Scientist: How can a small helical protein cover a surface where oily side chains lie among charged ones, without stranding a charge away from water? That is the problem posed by this phage tail assembly protein from Endozoicomonadaceae.

The target is: MVKGAEKITLAFPIEVDGTETDTLYLRRPKVRDLKLMDSFSGDVEKSIQLLAALCEIPPTSVEDMDTADFERCSKKVEGFMQSAGKTSGTSSRG

The starting 90-residue minibinder is: MDRFIREFLRAVRELPESEQRFFRRQMRRFERARSDREALRIISEIVRDFRRRPARDLDPETREEALWILYFMNLQLAARVLAEEARRRS

Modelled complex:
Amino acid sequence: MVKGAEKITLAFPIEVDGTETDTLYLRRPKVRDLKLMDSFSGDVEKSIQLLAALCEIPPTSVEDMDTADFERCSKKVEGFMQSAGKTSGTSSRG
Amino acid sequence: MDRFIREFLRAVRELPESEQRFFRRQMRRFERARSDREALRIISEIVRDFRRRPARDLDPETREEALWILYFMNLQLAARVLAEEARRRS
């Protein structure tokens, strides 16, 4: 469930299924997540749905996030790029 | 952003030259965007155009990498747009 996950501590806790949490775990993306993103047409909606899928929380909980926490989560996905960058011999050290 | 653009353009180098030029032009459009909202719209269009390409044109792993690069760019721009809009409301 949480192997390879990136831990994020929220500055402003959110409610997930009736339980308040200040900790999210971003899992590595799967191919199925990419197919899911095809079903959303809104620019911001895609991003909400993507983050919800990676954190395995409802999209409504992501909608309740403080924008600063949302931005911090969005930057954390760069870590997945560094690991994935080795796929075609491309190196990422950023 | 510049790193994402470079990595995306490297990932699409296996496409025919005309397709590579198309995506390079779209990334220049993205770089010239005058607002984060416009940049977000452009990235969403690039995702749509990229997904319409036949899957056999790229190795599946490379195609996945390219799509993730675009979605991560989309995520970061959406976060900036939301933060900017929240600031303007207060």

Colleague: Mostly it uses its fourth helix. Every structure and binding verdict here is computed, not measured.

Scientist: Take F72L. The binder's Phe72 rests against target Val77, Phe80 and Met81. Would you keep this mutant or drop it?

Colleague: Drop it; predicted binding suffers. No reliable pose emerges, but leucine probably covers that hydrophobic patch less fully than a broad ring.

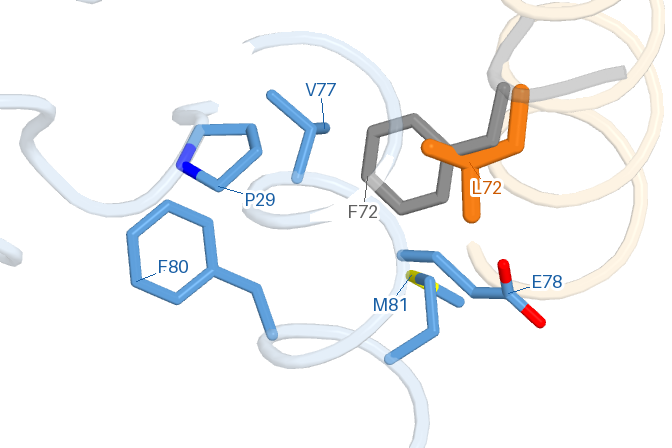
F72L near target Val77, Phe80 and Met81, with the old side chain gray, the new one orange and target residues blue. Here and below, any dashes link polar atoms that lie close in one sampled model; some don't hold up in repeat predictions, and the text doesn't count them.

Scientist: Binder Tyr71 lies against target Leu34, Met37 and Lys46. Is Y71Q predicted to bind more tightly than the best design so far?

Colleague: No, far less tightly in the prediction, and its placement is uncertain. Glutamine can hydrogen-bond, but presumably cannot replace a flat ring against those nonpolar side chains.

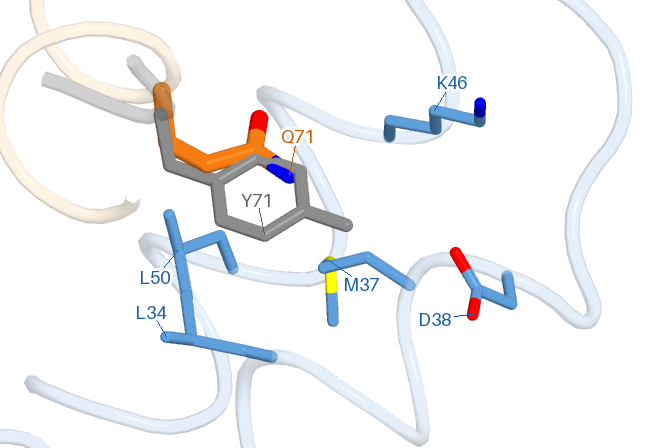
Y71Q beside target Leu34, Met37 and Lys46.

Scientist: Back at Phe72 and its patch of target Val77, Phe80 and Met81, does F72M leave predicted binding intact?

Colleague: No, it is predicted to impair binding. There is no dependable pose, but after leucine, this suggests that being hydrophobic is not enough here.

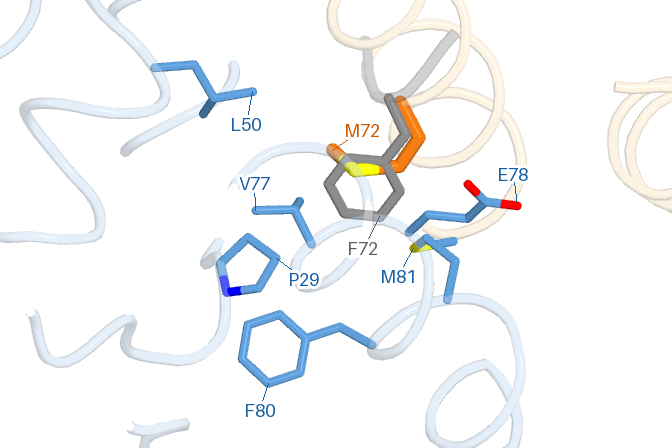
F72M among target Val77, Phe80 and Met81.

Scientist: Binder Leu75 touches target Ser47, Phe70, Ser74 and Val77, while Ala83 grazes target Thr67 and Glu71. Is L75Y with A83D expected to give the target a stronger partner?

Colleague: No, a much weaker one is predicted, without a trustworthy pose. Tyrosine may crowd the site, or aspartate may repel Glu71; this mutant cannot separate the two.

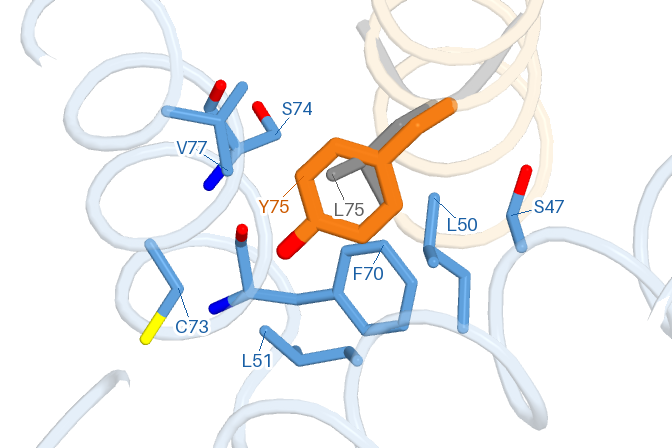
L75Y, laid onto the earlier design's pose, near target Ser47, Phe70, Ser74 and Val77.

Scientist: Binder Leu40 meets target Asp43, and Ile69 meets target Met81. Is weaker binding predicted for L40S with I69E?

Colleague: Yes, far weaker binding is predicted, and the complex cannot be modelled confidently. Both mutations remove nonpolar surface, and one puts a charge by Met81, so either could be responsible.

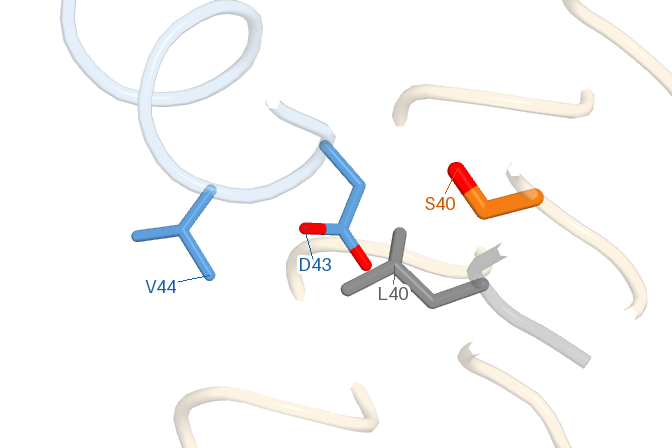
L40S beside target Asp43 and Val44.

Scientist: Binder Glu64 touches target Leu34, and Trp68 spans target Pro29, Asp33, Leu34 and Leu50. Would you keep E64N with W68M?

Colleague: Keep it; predicted binding improves, making this the best design so far. Asn64 still touches Leu34, Met68 retains only Pro29 and Leu34, and binder Leu75 leaves target Val77. Lost contacts don't explain a gain. Shedding bulk or a negative charge near Asp33 might, but neither mutation can be credited alone.

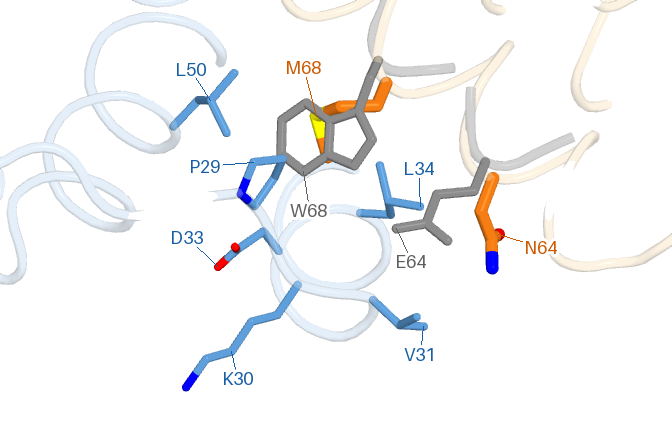
W68M and E64N near target Pro29, Asp33, Leu34 and Leu50.

Scientist: Binder Leu82 sits against target Val44 and Phe70. Is L82S predicted to bind more tightly than that new design?

Colleague: No, predicted binding is much looser, with no convincing pose. Small, polar serine probably leaves both hydrophobic residues uncovered.

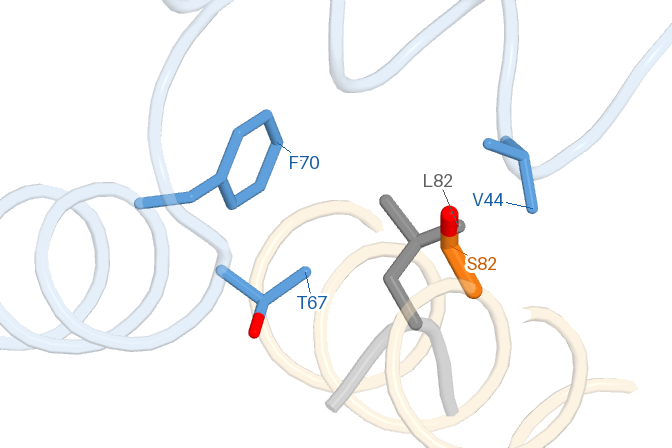
L82S, laid onto the earlier design's pose, near target Val44, Thr67 and Phe70.

Scientist: Phe4, on the binder's first helix, leans on target Glu78 and Met81. Does F4L leave modelled binding intact?

Colleague: Yes, and it improves predicted binding, so Leu4 joins the best design so far. It touches the same two residues, leaving the gain unexplained, though a ring seems unnecessary here.

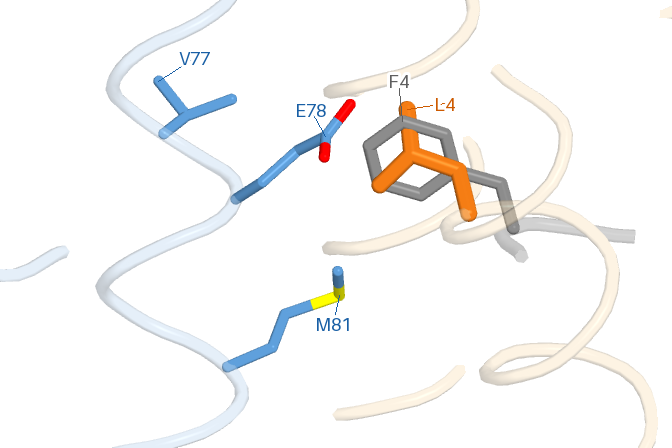
F4L beside target Val77, Glu78 and Met81.

Scientist: Binder Phe72 now reaches target Pro29 and Leu50 as well as Val77, Phe80 and Met81. Is F72V expected to make a stronger partner?

Colleague: No, a far weaker one, as modelled. Valine touches Val77, Glu78 and Met81 but misses Pro29, Leu50 and Phe80, and binder Glu7 loses Met81. It is probably too short to span the patch.

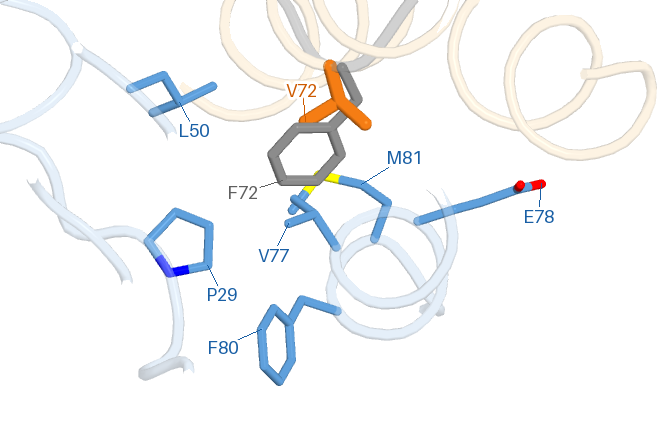
F72V among target Pro29, Leu50, Val77, Phe80 and Met81.

Scientist: Binder Asn74 hydrogen-bonds to target Ser47 and the backbone of target Asp43. Is N74L expected to bind less well?

Colleague: No, better binding is expected, and it becomes the best design so far. The hydrogen bonds go, and leucine nestles against target Asp43 and Lys46. Binder Leu75 also gains target Leu50, and Ala86 gains target Thr67, though Ala78 leaves target Val44. Charged residues have nonpolar stems, and covering them may be worth more than hydrogen bonds that water could supply.

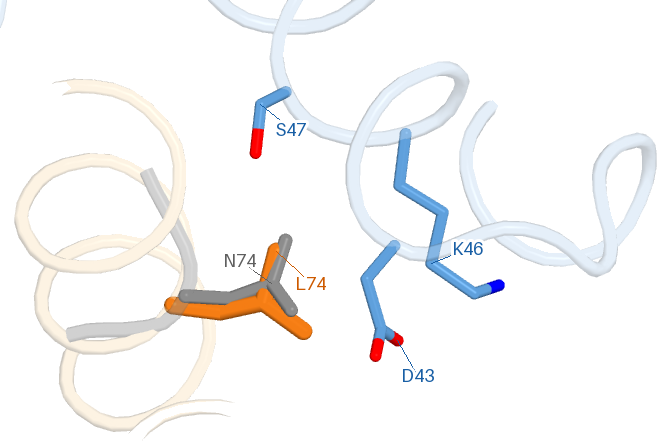
N74L beside target Asp43, Lys46 and Ser47.

Scientist: Binder Arg10 only brushes target Ala84, while Leu75 contacts target Ser47, Leu50, Phe70 and Ser74. Keep or drop R10I with L75S?

Colleague: Drop it; predicted binding suffers badly. Ile10 makes no lasting contact. Ser75 hydrogen-bonds to Ser47 but abandons the other three, and binder Gln76 loses its bond to target Glu78. I suspect the lost leucine packing, though the mutations come together.

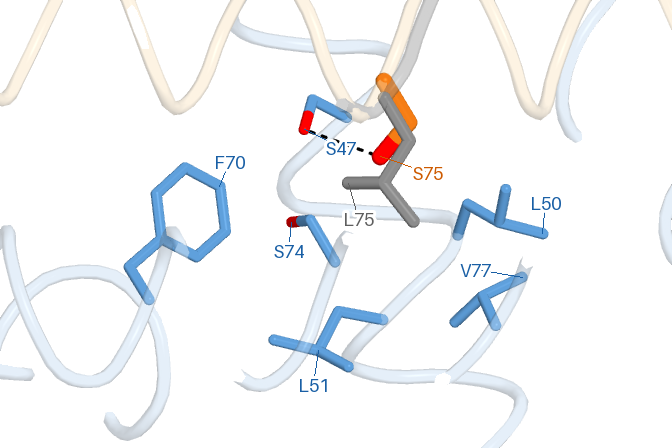
L75S near target Ser47, Leu50, Phe70 and Ser74.

Scientist: With Leu74 in place, Phe72 still covers target Pro29, Leu50, Val77, Phe80 and Met81. Is F72V predicted to bind more tightly in this setting?

Colleague: No, again far less tightly in the prediction. Valine holds only Val77 and Met81. Binder Met68 picks up Met81 and Leu75 picks up Val77, but that apparently cannot replace the ring.

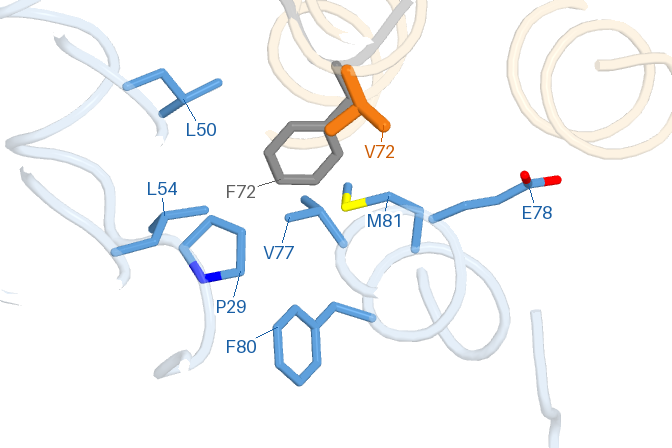
F72V near target Pro29, Leu50, Val77, Phe80 and Met81.

Scientist: Binder Leu74 touches target Asp43 and Lys46, and Leu75 touches target Ser47, Leu50, Phe70 and Ser74. Does L74Y with L75N leave computed binding intact?

Colleague: No, predicted binding is severely impaired, and the pose is unsettled. Asparagine may suit Leu75's largely oily surroundings poorly, or tyrosine may be too bulky next door.

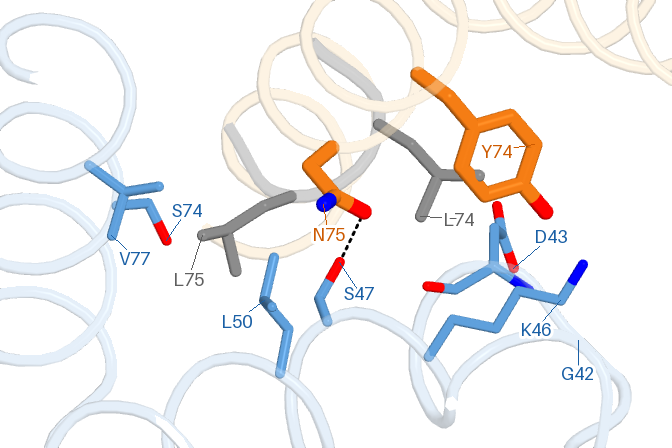
L75N and L74Y near target Asp43, Lys46, Ser47 and Leu50.

Scientist: Binder Gln76 lies along target Ser74, Lys75 and Glu78, hydrogen-bonding to Glu78. Is Q76Y predicted to give the target a stronger partner?

Colleague: No, a much weaker one is expected. Tyrosine keeps only Lys75, and binder Phe72 slips off target Phe80. The ring likely both forfeits the hydrogen bond and disturbs nearby packing.

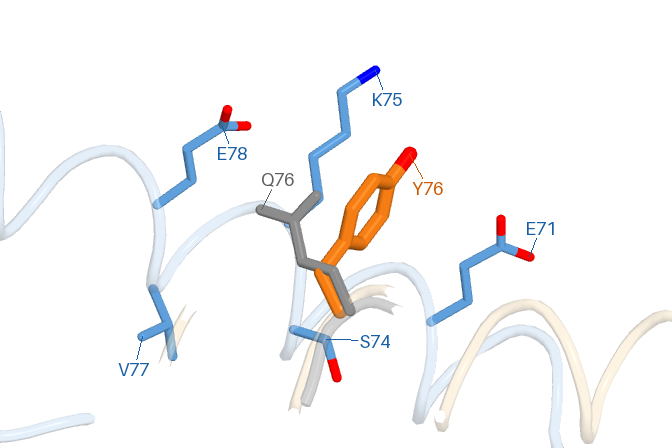
Q76Y beside target Ser74, Lys75 and Glu78.

Scientist: Binder Arg3 hydrogen-bonds to the backbone of target Glu78. Is weaker binding predicted for R3A?

Colleague: No, comparable binding is predicted, and the best design so far keeps Arg3. Alanine makes no persistent contact, so that bond probably contributes little.

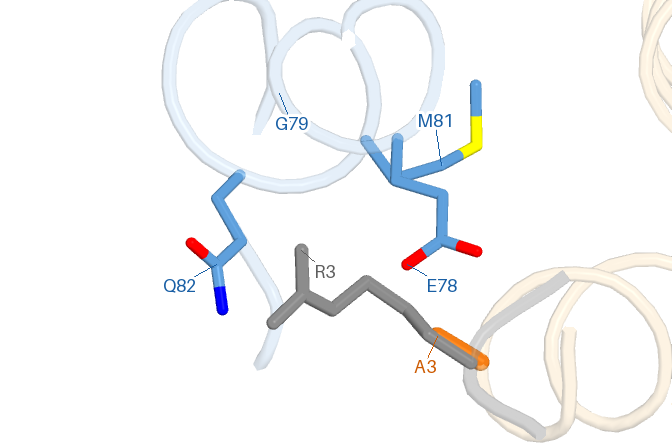
R3A near target Glu78, Met81 and Gln82.

Scientist: Binder Leu74 rests on target Asp43 and Lys46. Would you keep L74M or drop it?

Colleague: Keep it; predicted binding improves. Methionine touches the same pair. Binder Ala78 regains target Val44 and Gln76 bonds to the backbone of target Ser74, while Leu75 and Ala86 give up target Leu50 and Thr67. That trade doesn't clearly explain the gain, though a flexible chain may let the helix settle better.

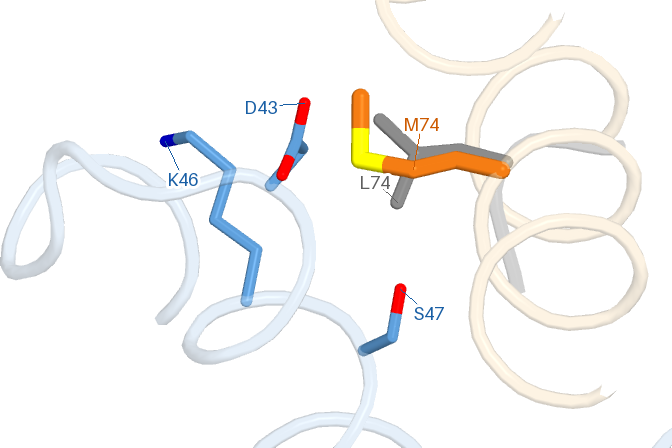
L74M beside target Asp43, Lys46 and Ser47.

Scientist: Which design is best overall?

Colleague: That one, carrying F4L, E64N, W68M and N74M. It is predicted to bind far better than the start, with a confidently modelled interface.

Its sequence is: MDRLIREFLRAVRELPESEQRFFRRQMRRFERARSDREALRIISEIVRDFRRRPARDLDPETRNEALMILYFMMLQLAARVLAEEARRRS

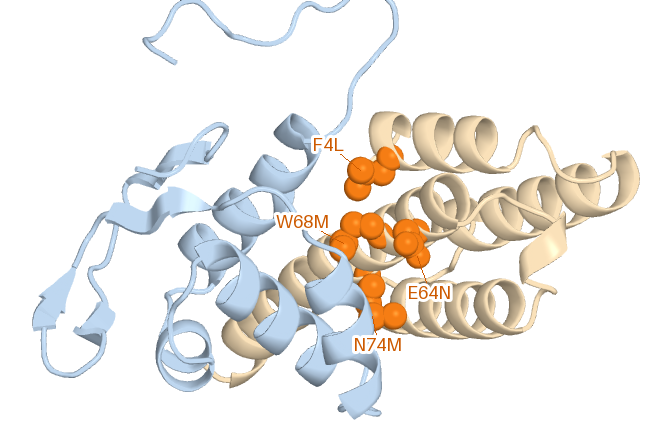
The final complex, with the target pale blue, the binder pale orange and side chains that differ from the start as orange spheres.

Scientist: So what does this target want from a binder?

Colleague: The predictions favor a largely hydrophobic face on the fourth helix. Keep the rings of Tyr71, against target Leu34 and Met37, and Phe72, across the patch from target Pro29 to Met81. Keep Leu82 on target Val44 and Phe70, and probably Leu75, though it only changed alongside other mutations. At binder position 74, they favor methionine, then leucine, over asparagine. Leucine suits position 4, and Asn64 with Met68 is favored as a pair.

Polar contacts seem to differ in value: Gln76 bonding to target Glu78 looks worth keeping, whereas Arg3 looks dispensable. Binder Ser44 bonds to target Asp43 and Arg51 forms a salt bridge with target Asp38, but neither is tested. Avoid smaller or polar replacements for Tyr71, Phe72 and Leu82, and a bulky ring in place of Gln76.